# Substitutions in a minibinder designed against an aminoacyl-tRNA synthetase class II protein

The target was an aminoacyl-tRNA synthetase class II (D/K/N) domain-containing protein from rosids.

Target sequence: MPASLVFSRPYQSPLNEVIDILMKVTDKKFETNVQWGVSLTTEHLSYLADNIFKRPVIIYNYPKEAKPFFVRVNDDMRTVAAFDLVAPKVGVIVSGGENEERLDVIMSRIEESGLPREKYEWYLDLRRHGTVKNSGFTLRFDLLILFITGLTDVRDVIPFHRSHGKIMN

Starting binder sequence: GRDERERREAAEEVFEFLLMVIEIMKSKGSSGGSDLTITVKSKDDNSKFLRKVLKVLSKFGDDSQIEIQFEDMEDDS

In silico complex, binder last:
Amino acid sequence: MPASLVFSRPYQSPLNEVIDILMKVTDKKFETNVQWGVSLTTEHLSYLADNIFKRPVIIYNYPKEAKPFFVRVNDDMRTVAAFDLVAPKVGVIVSGGENEERLDVIMSRIEESGLPREKYEWYLDLRRHGTVKNSGFTLRFDLLILFITGLTDVRDVIPFHRSHGKIMN
Amino acid sequence: GRDERERREAAEEVFEFLLMVIEIMKSKGSSGGSDLTITVKSKDDNSKFLRKVLKVLSKFGDDSQIEIQFEDMEDDS
Repeated sequence: MPASLVFSRPYQSPLNEVIDILMKVTDKKFETNVQWGVSLTTEHLSYLADNIFKRPVIIYNYPKEAKPFFVRVNDDMRTVAAFDLVAPKVGVIVSGGENEERLDVIMSRIEESGLPREKYEWYLDLRRHGTVKNSGFTLRFDLLILFITGLTDVRDVIPFHRSHGKIMN
Repeated sequence: GRDERERREAAEEVFEFLLMVIEIMKSKGSSGGSDLTITVKSKDDNSKFLRKVLKVLSKFGDDSQIEIQFEDMEDDS
């Protein structure tokens, strides 16, 4: 992939709009049907990035039922601040989001998930005594390199790792 | 040489990509003041190159701290 694709902003879409887009596809029969409340598969994500947008796609605002209780709940009280970045041909390169810091929301999520509150009192105490908003993401570095270079073997692109022949520059 | 130039070009592209992701996260999340943790998973022993790129990135925090963690990628699909 050329560097210009890396500098282009990804298409950004909340999950509900991605589902709507995929449900309107008529020229592809997915092995798993696209349905509200059903998690998207690798096939759906690949089609989205490879065929529909033909560029990286950031999918965000997942249903709160799909994520752990500690993921930040959005203002709509139905979705959470989680995202995935899917790149053409290589799949999900980045996954991440923001953790919930509001104590009353965390307690509500634990209760609605049917989790025993006493088991999580240590976590609640951390939030009572000083919380900093935390966010983060996991980067699949080998996949990022494949996306940037369009190669199937990251070692051929990043020559820190010399294979056979060590004297090739 | 050629390998050094290609490595430099790849490092620049990785850096710009990560800055873009961080900017998008900040635009969608809470206002500033969030700590940001980036966990990097890699199967290859490119740690020196990757650490240099990511160390430069950690210096671009404005009013929030960027922490970078490395995990050796165990084979989990």

Binding was never measured; all structures and effects described here are computational predictions.

## Helix 1 and the paired strand

Candidate V21T+L36N+S42R was a far poorer predicted binder than the starting design, which remained the parent sequence. In binder helix 1, V21 had rested against target F83, V94 and F137. On the binder's strand, L36 had covered target G136, while S42 had touched target F141 and hydrogen-bonded to D142. The candidate could not be placed reliably on the target. Greater polarity at two hydrophobic positions or the bulk of arginine could have been responsible.

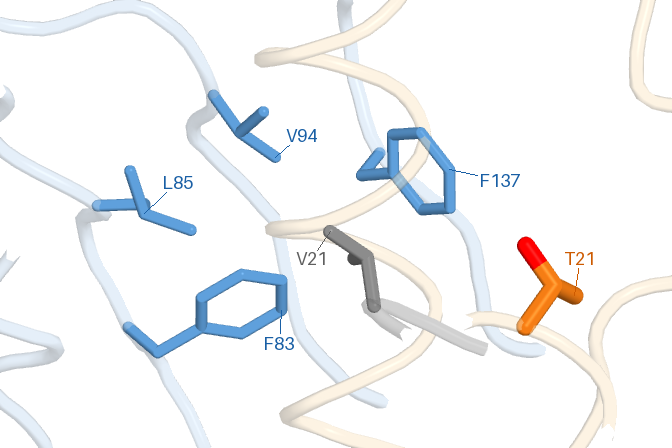
V21T overlaid on the parent pose near target F83, V94 and F137, with the old side chain gray, the new one orange and target residues blue. These views use one predicted model apiece and draw its polar contacts as dashes; only those that persist from model to model count as bonds in the text.

K41F+N46Y was expected to reduce affinity. On the binder's strand, F41 kept the lysine's contacts with target T138 and R140 and its backbone hydrogen bonds to target L139 and F141. In binder helix 2, N46 had only grazed target F160, whereas Y46 lay against target F141 and I145. The binder shifted, however, and its S30 lost contact with target K133, suggesting that the added rings fitted at a cost elsewhere.

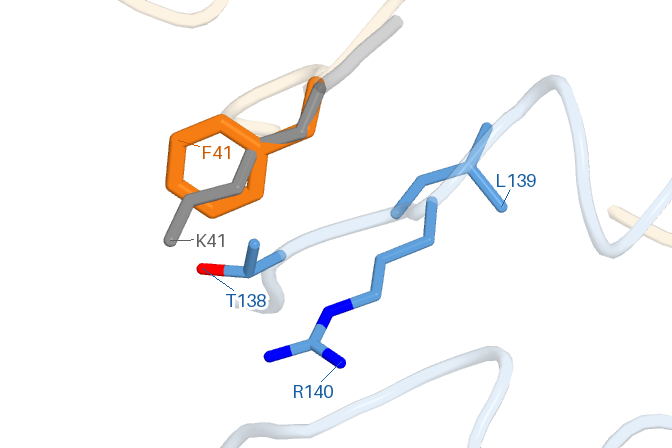
K41F beside target T138, L139 and R140, with the parent overlaid on the candidate's pose.

G29A+T37I left predicted affinity essentially unchanged and was not retained. Binder loop position 29 brushed target E98 as either glycine or alanine, although neighboring S30 again lost contact with target K133. Strand position 37 kept its hydrogen bonds to target S135 and F137. These joined backbone to backbone, which may explain why a different β-branched side chain was tolerated.

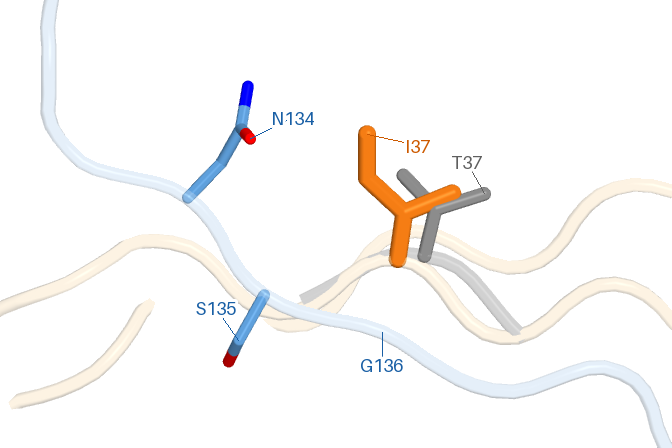
T37I alongside target N134, S135 and G136.

## The helical faces and the loop after helix 1

E6Q+K28Y+L50Y was predicted to stabilize the complex and became the parent sequence. Near the end of binder helix 1, K28 had contacted target Q12 and Y60, hydrogen-bonding to the former. Y28 preserved that bond and lay against target I58, Y60 and F83. In helix 2, Y50 kept the leucine's contact with target F141 and also reached I145, while binder N46 gained a hydrogen bond to target D142. Position 6 in helix 1 had no persistent partner before or after. The tyrosines plausibly helped by covering more hydrophobic surface, but neither was tested alone.

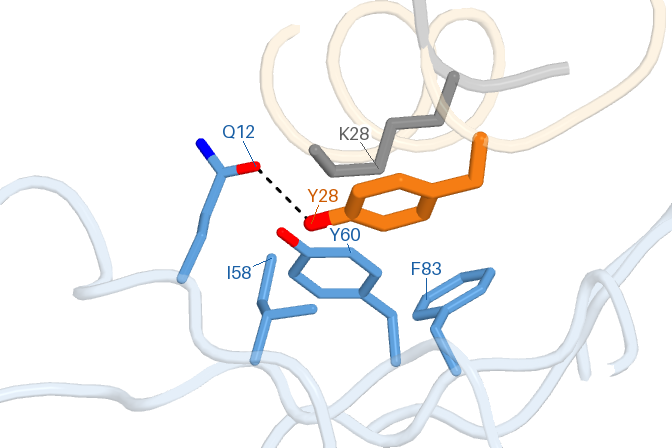
K28Y among target Q12, I58, Y60 and F83.

E16V+I38Y+Y50Q was expected to be a much weaker binder than this new parent sequence, and no dependable binding arrangement emerged. In the parent, E16 of helix 1 had touched target L5, strand residue I38 had met target F137, and Y50 had covered target F141 and I145. Glutamine removed an aromatic surface, and tyrosine may have crowded the strand, but both explanations remained conjectural.

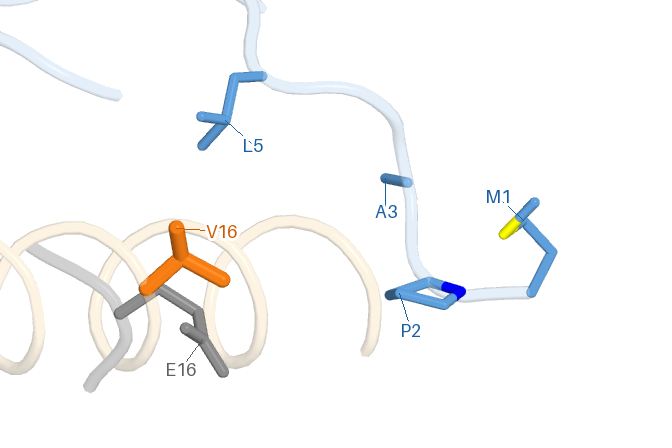
E16V near target M1, P2, A3 and L5.

F17L+I38K+Y50F was predicted to destabilize the complex severely and likewise gave no reliable placement. F17 in binder helix 1 had occupied a hydrophobic site formed by target F7, L85 and L144, which leucine might fill less completely. I38K put a charge where the binder had met target F137, and Y50F removed a hydroxyl from the ring facing target F141 and I145. Both this candidate and the previous one replaced I38, raising suspicion about that position without isolating it.

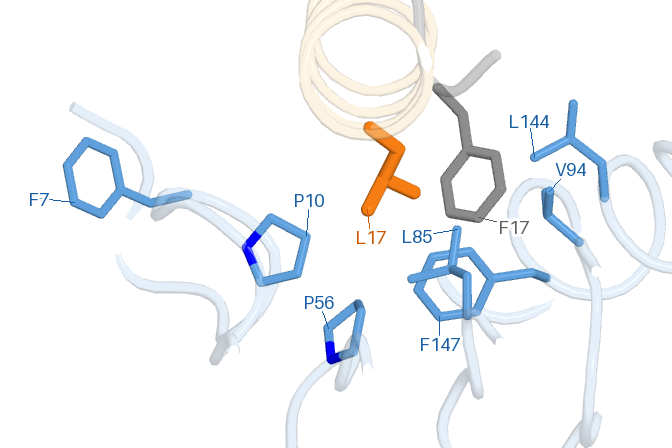
F17L with surrounding target residues, including F7, L85 and L144.

G29A+S30D was expected to reduce affinity sharply. Binder loop residue S30 had nestled against target R72 and K133 and hydrogen-bonded to target E98 through both backbone and side chain. D30 lost those bonds and only skimmed these residues, while position 29 stayed peripheral. Because G29A had been tolerated in an earlier background, S30D was the likelier cause. It replaced a hydrogen-bond donor with a carboxylate that would be repelled by target E98.

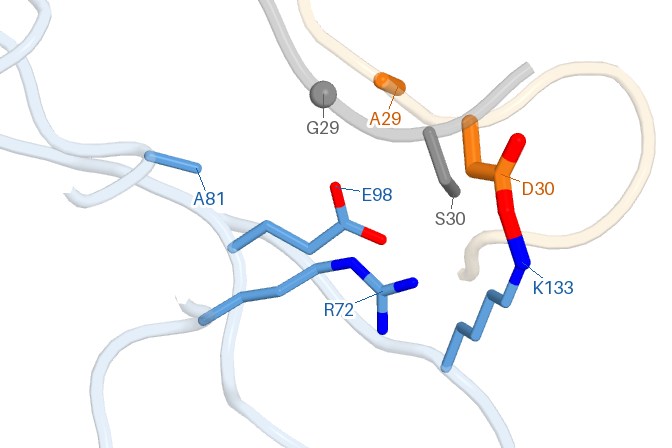
G29A+S30D near target R72, A81, E98 and K133.

## Helix 1 and the strand around target F137, F141 and I148

E13Y+V40M was a poorer predicted binder than the parent sequence. In binder helix 1, Y13 kept the glutamate's contact with target I148 but exchanged target L5 and V6 for F7. On the strand, V40 had touched target L139 and F141, whereas M40 retained only F141. Binder helix 2 gained contacts through F49, but its N46 lost the bond to target D142 and its Y50 no longer reached target I145. The longer methionine may have disturbed the packing nearby.

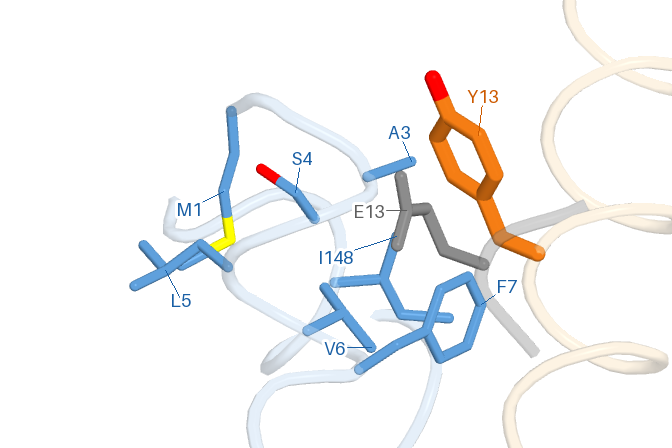
E13Y near target L5, V6, F7 and I148.

S34A+K41R was expected to enhance affinity and was carried forward into the parent sequence. In the binder loop, A34 gave up the serine's hydrogen bond to target E98 but rested against that residue, and still against target K133 and N134. On the strand, R41 matched the lysine's contact with target T138 and its backbone bonds to target L139 and F141. Binder V14 also gained contact with target I148. These modest differences did not clearly explain the improvement.

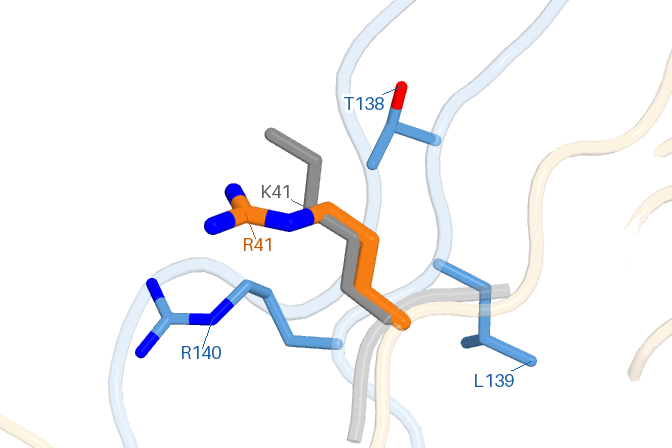
K41R beside target T138, L139 and R140.

E9V+V14N+V40I was predicted to destabilize the complex greatly. In binder helix 1, position 9 made no lasting target contact in either form, but V14 had touched target L144 and I148, and N14 kept only I148. On the strand, I40 held target F141 but lost L139. The binder moved, and its F17 parted from target L85. A polar amide probably suited the aliphatic patch poorly, although the extra bulk at position 40 could also have contributed.

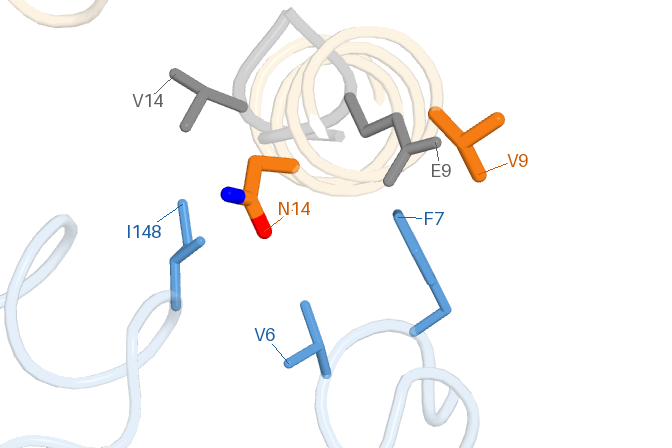
V14N and E9V with target V6, F7 and I148, the parent overlaid on the candidate's pose.

E13Y+Y50V was expected to be a weaker binder. Binder Y13 again met target F7 in place of V6 while staying against I148. In helix 2, the short V50 touched target F141 but not I145, and binder V40 lost contact with target L139. Reduced hydrophobic coverage was a plausible explanation, although E13Y had now appeared in two poorer candidates and might have carried its own cost.

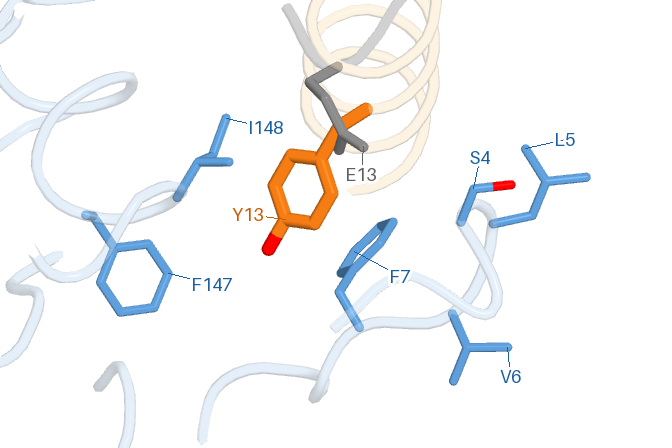
E13Y with target V6, F7, F147 and I148.

E13K+M25E+L36H was a much poorer predicted binder. In helix 1, K13 kept target I148 but lost V6. Binder M25 had lain against target F83 and F137; E25 stayed there and added hydrogen bonds to target S135 and the backbone of G136. On the strand, H36 kept target S135 and G136 but lacked the leucine's contact with F137. Binder V21 also lost target F83. The new hydrogen bonds may not have repaid the cost of burying a charge beside aromatic rings.

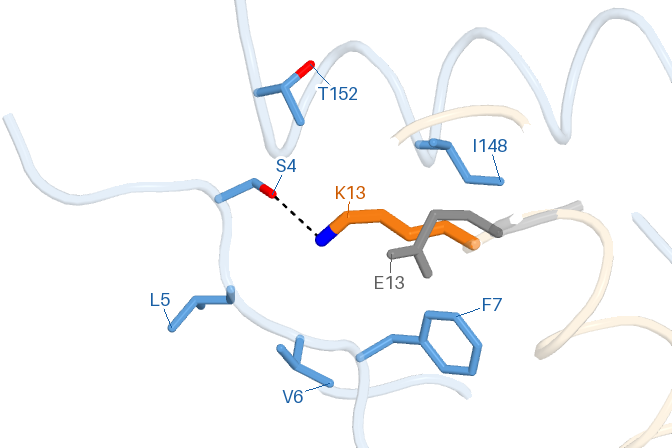
E13K near target L5, V6, F7 and I148.

## The strand's C-terminal end and the middle of helix 1

E23N+R41L+S42T was expected to reduce affinity. E23 in binder helix 1 had formed a salt bridge with target R9, whereas the shorter, neutral N23 had no stable partner. On the strand, L41 preserved the backbone pairing and the contact with target T138, and T42 stayed against target F141 while adding a hydrogen bond to D142. With those strand contacts intact, the lost salt bridge was the simplest explanation, though not an isolated one.

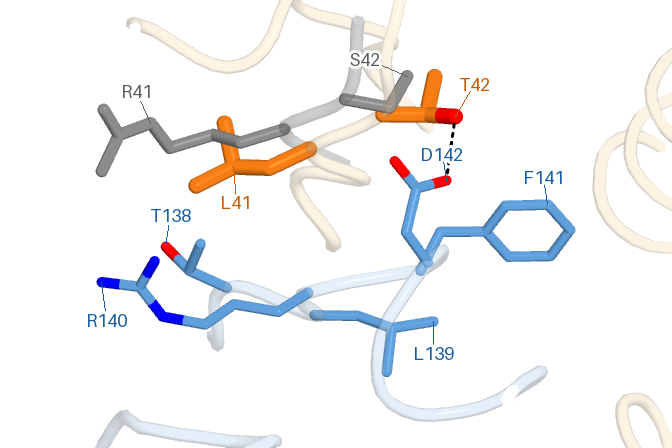
R41L+S42T alongside target T138, L139, R140, F141 and D142.

E16R+V21L+R41K was predicted to destabilize the complex. In binder helix 1, E16 had been at the fringe of target F7, and R16 instead touched target S4. L21 added target V94 to the valine's contacts with F83 and F137, but binder I22 and I24 lost target F137 and Q12, respectively. The larger leucine may therefore have displaced its neighbors. Restoring lysine at strand position 41 changed none of its contacts, although an effect could not be excluded.

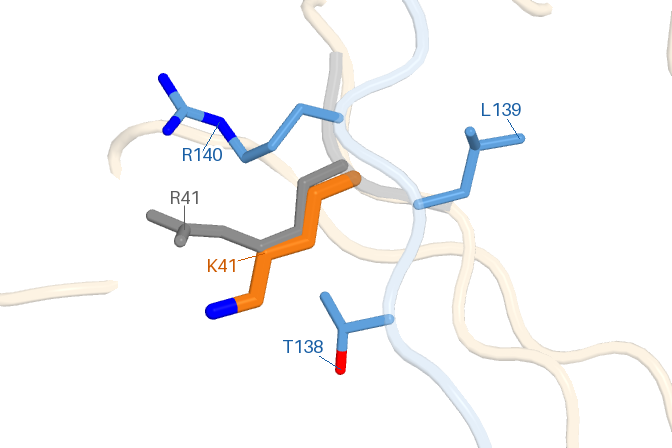
R41K beside target T138, L139 and R140.

I38F+V40L+K43Y was expected to be a far weaker binder and could not be positioned with confidence. Binder strand residue I38 had met target F137, and V40 had met target L139 and F141. In the following loop, K43 had hydrogen-bonded to target D142 through its backbone, as tyrosine could in principle also do. Overcrowding by the two larger strand residues, neither of them β-branched, was one possible cause.

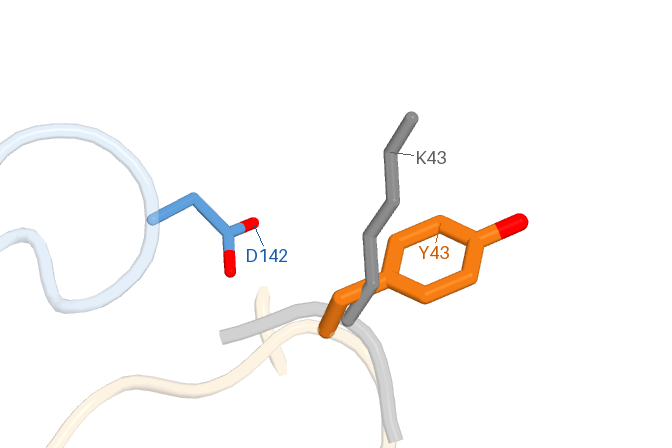
K43Y overlaid on the parent pose near target D142.

## The interface as a whole

The best design carried E6Q+K28Y+S34A+K41R+L50Y. It was a far better predicted binder than the starting design, and its interface was modelled with confidence.

Final binder sequence: GRDERQRREAAEEVFEFLLMVIEIMKSYGSSGGADLTITVRSKDDNSKFYRKVLKVLSKFGDDSQIEIQFEDMEDDS

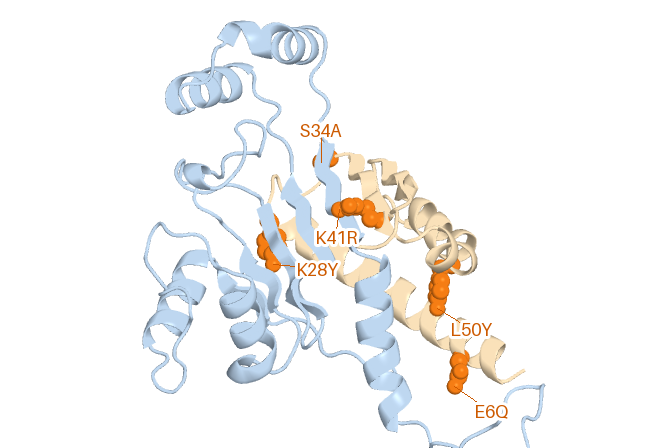
The final complex, with the target pale blue, the binder pale orange and the side chains that differ from the start as orange spheres.

Because substitutions were always combined, preferences at single positions remained inferences. The predictions favored a binder strand whose positions 35, 37, 39 and 41 paired with the target backbone from K133 to F141. Between them, aliphatic L36, I38 and V40 covered the surface around target F137, L139 and F141. Alongside the strand, the predictions favored a hydrophobic face on binder helix 1, comprising V14, F17, L18, V21 and M25.

The preferred binder also had tyrosine at position 28, against target Q12, I58, Y60 and F83, and at position 50, against target F141 and I145. Its A34 and R41 were favored as a pair. Its polar anchors included S30, donating a hydrogen bond to target E98, and acidic E23 opposite target R9.

The predictions disfavored candidates with polar or charged residues at binder positions 14, 21, 25, 36 or 38, larger side chains at 21, 38 or 40, replacement of E13 or Y50, or a negative charge at 30.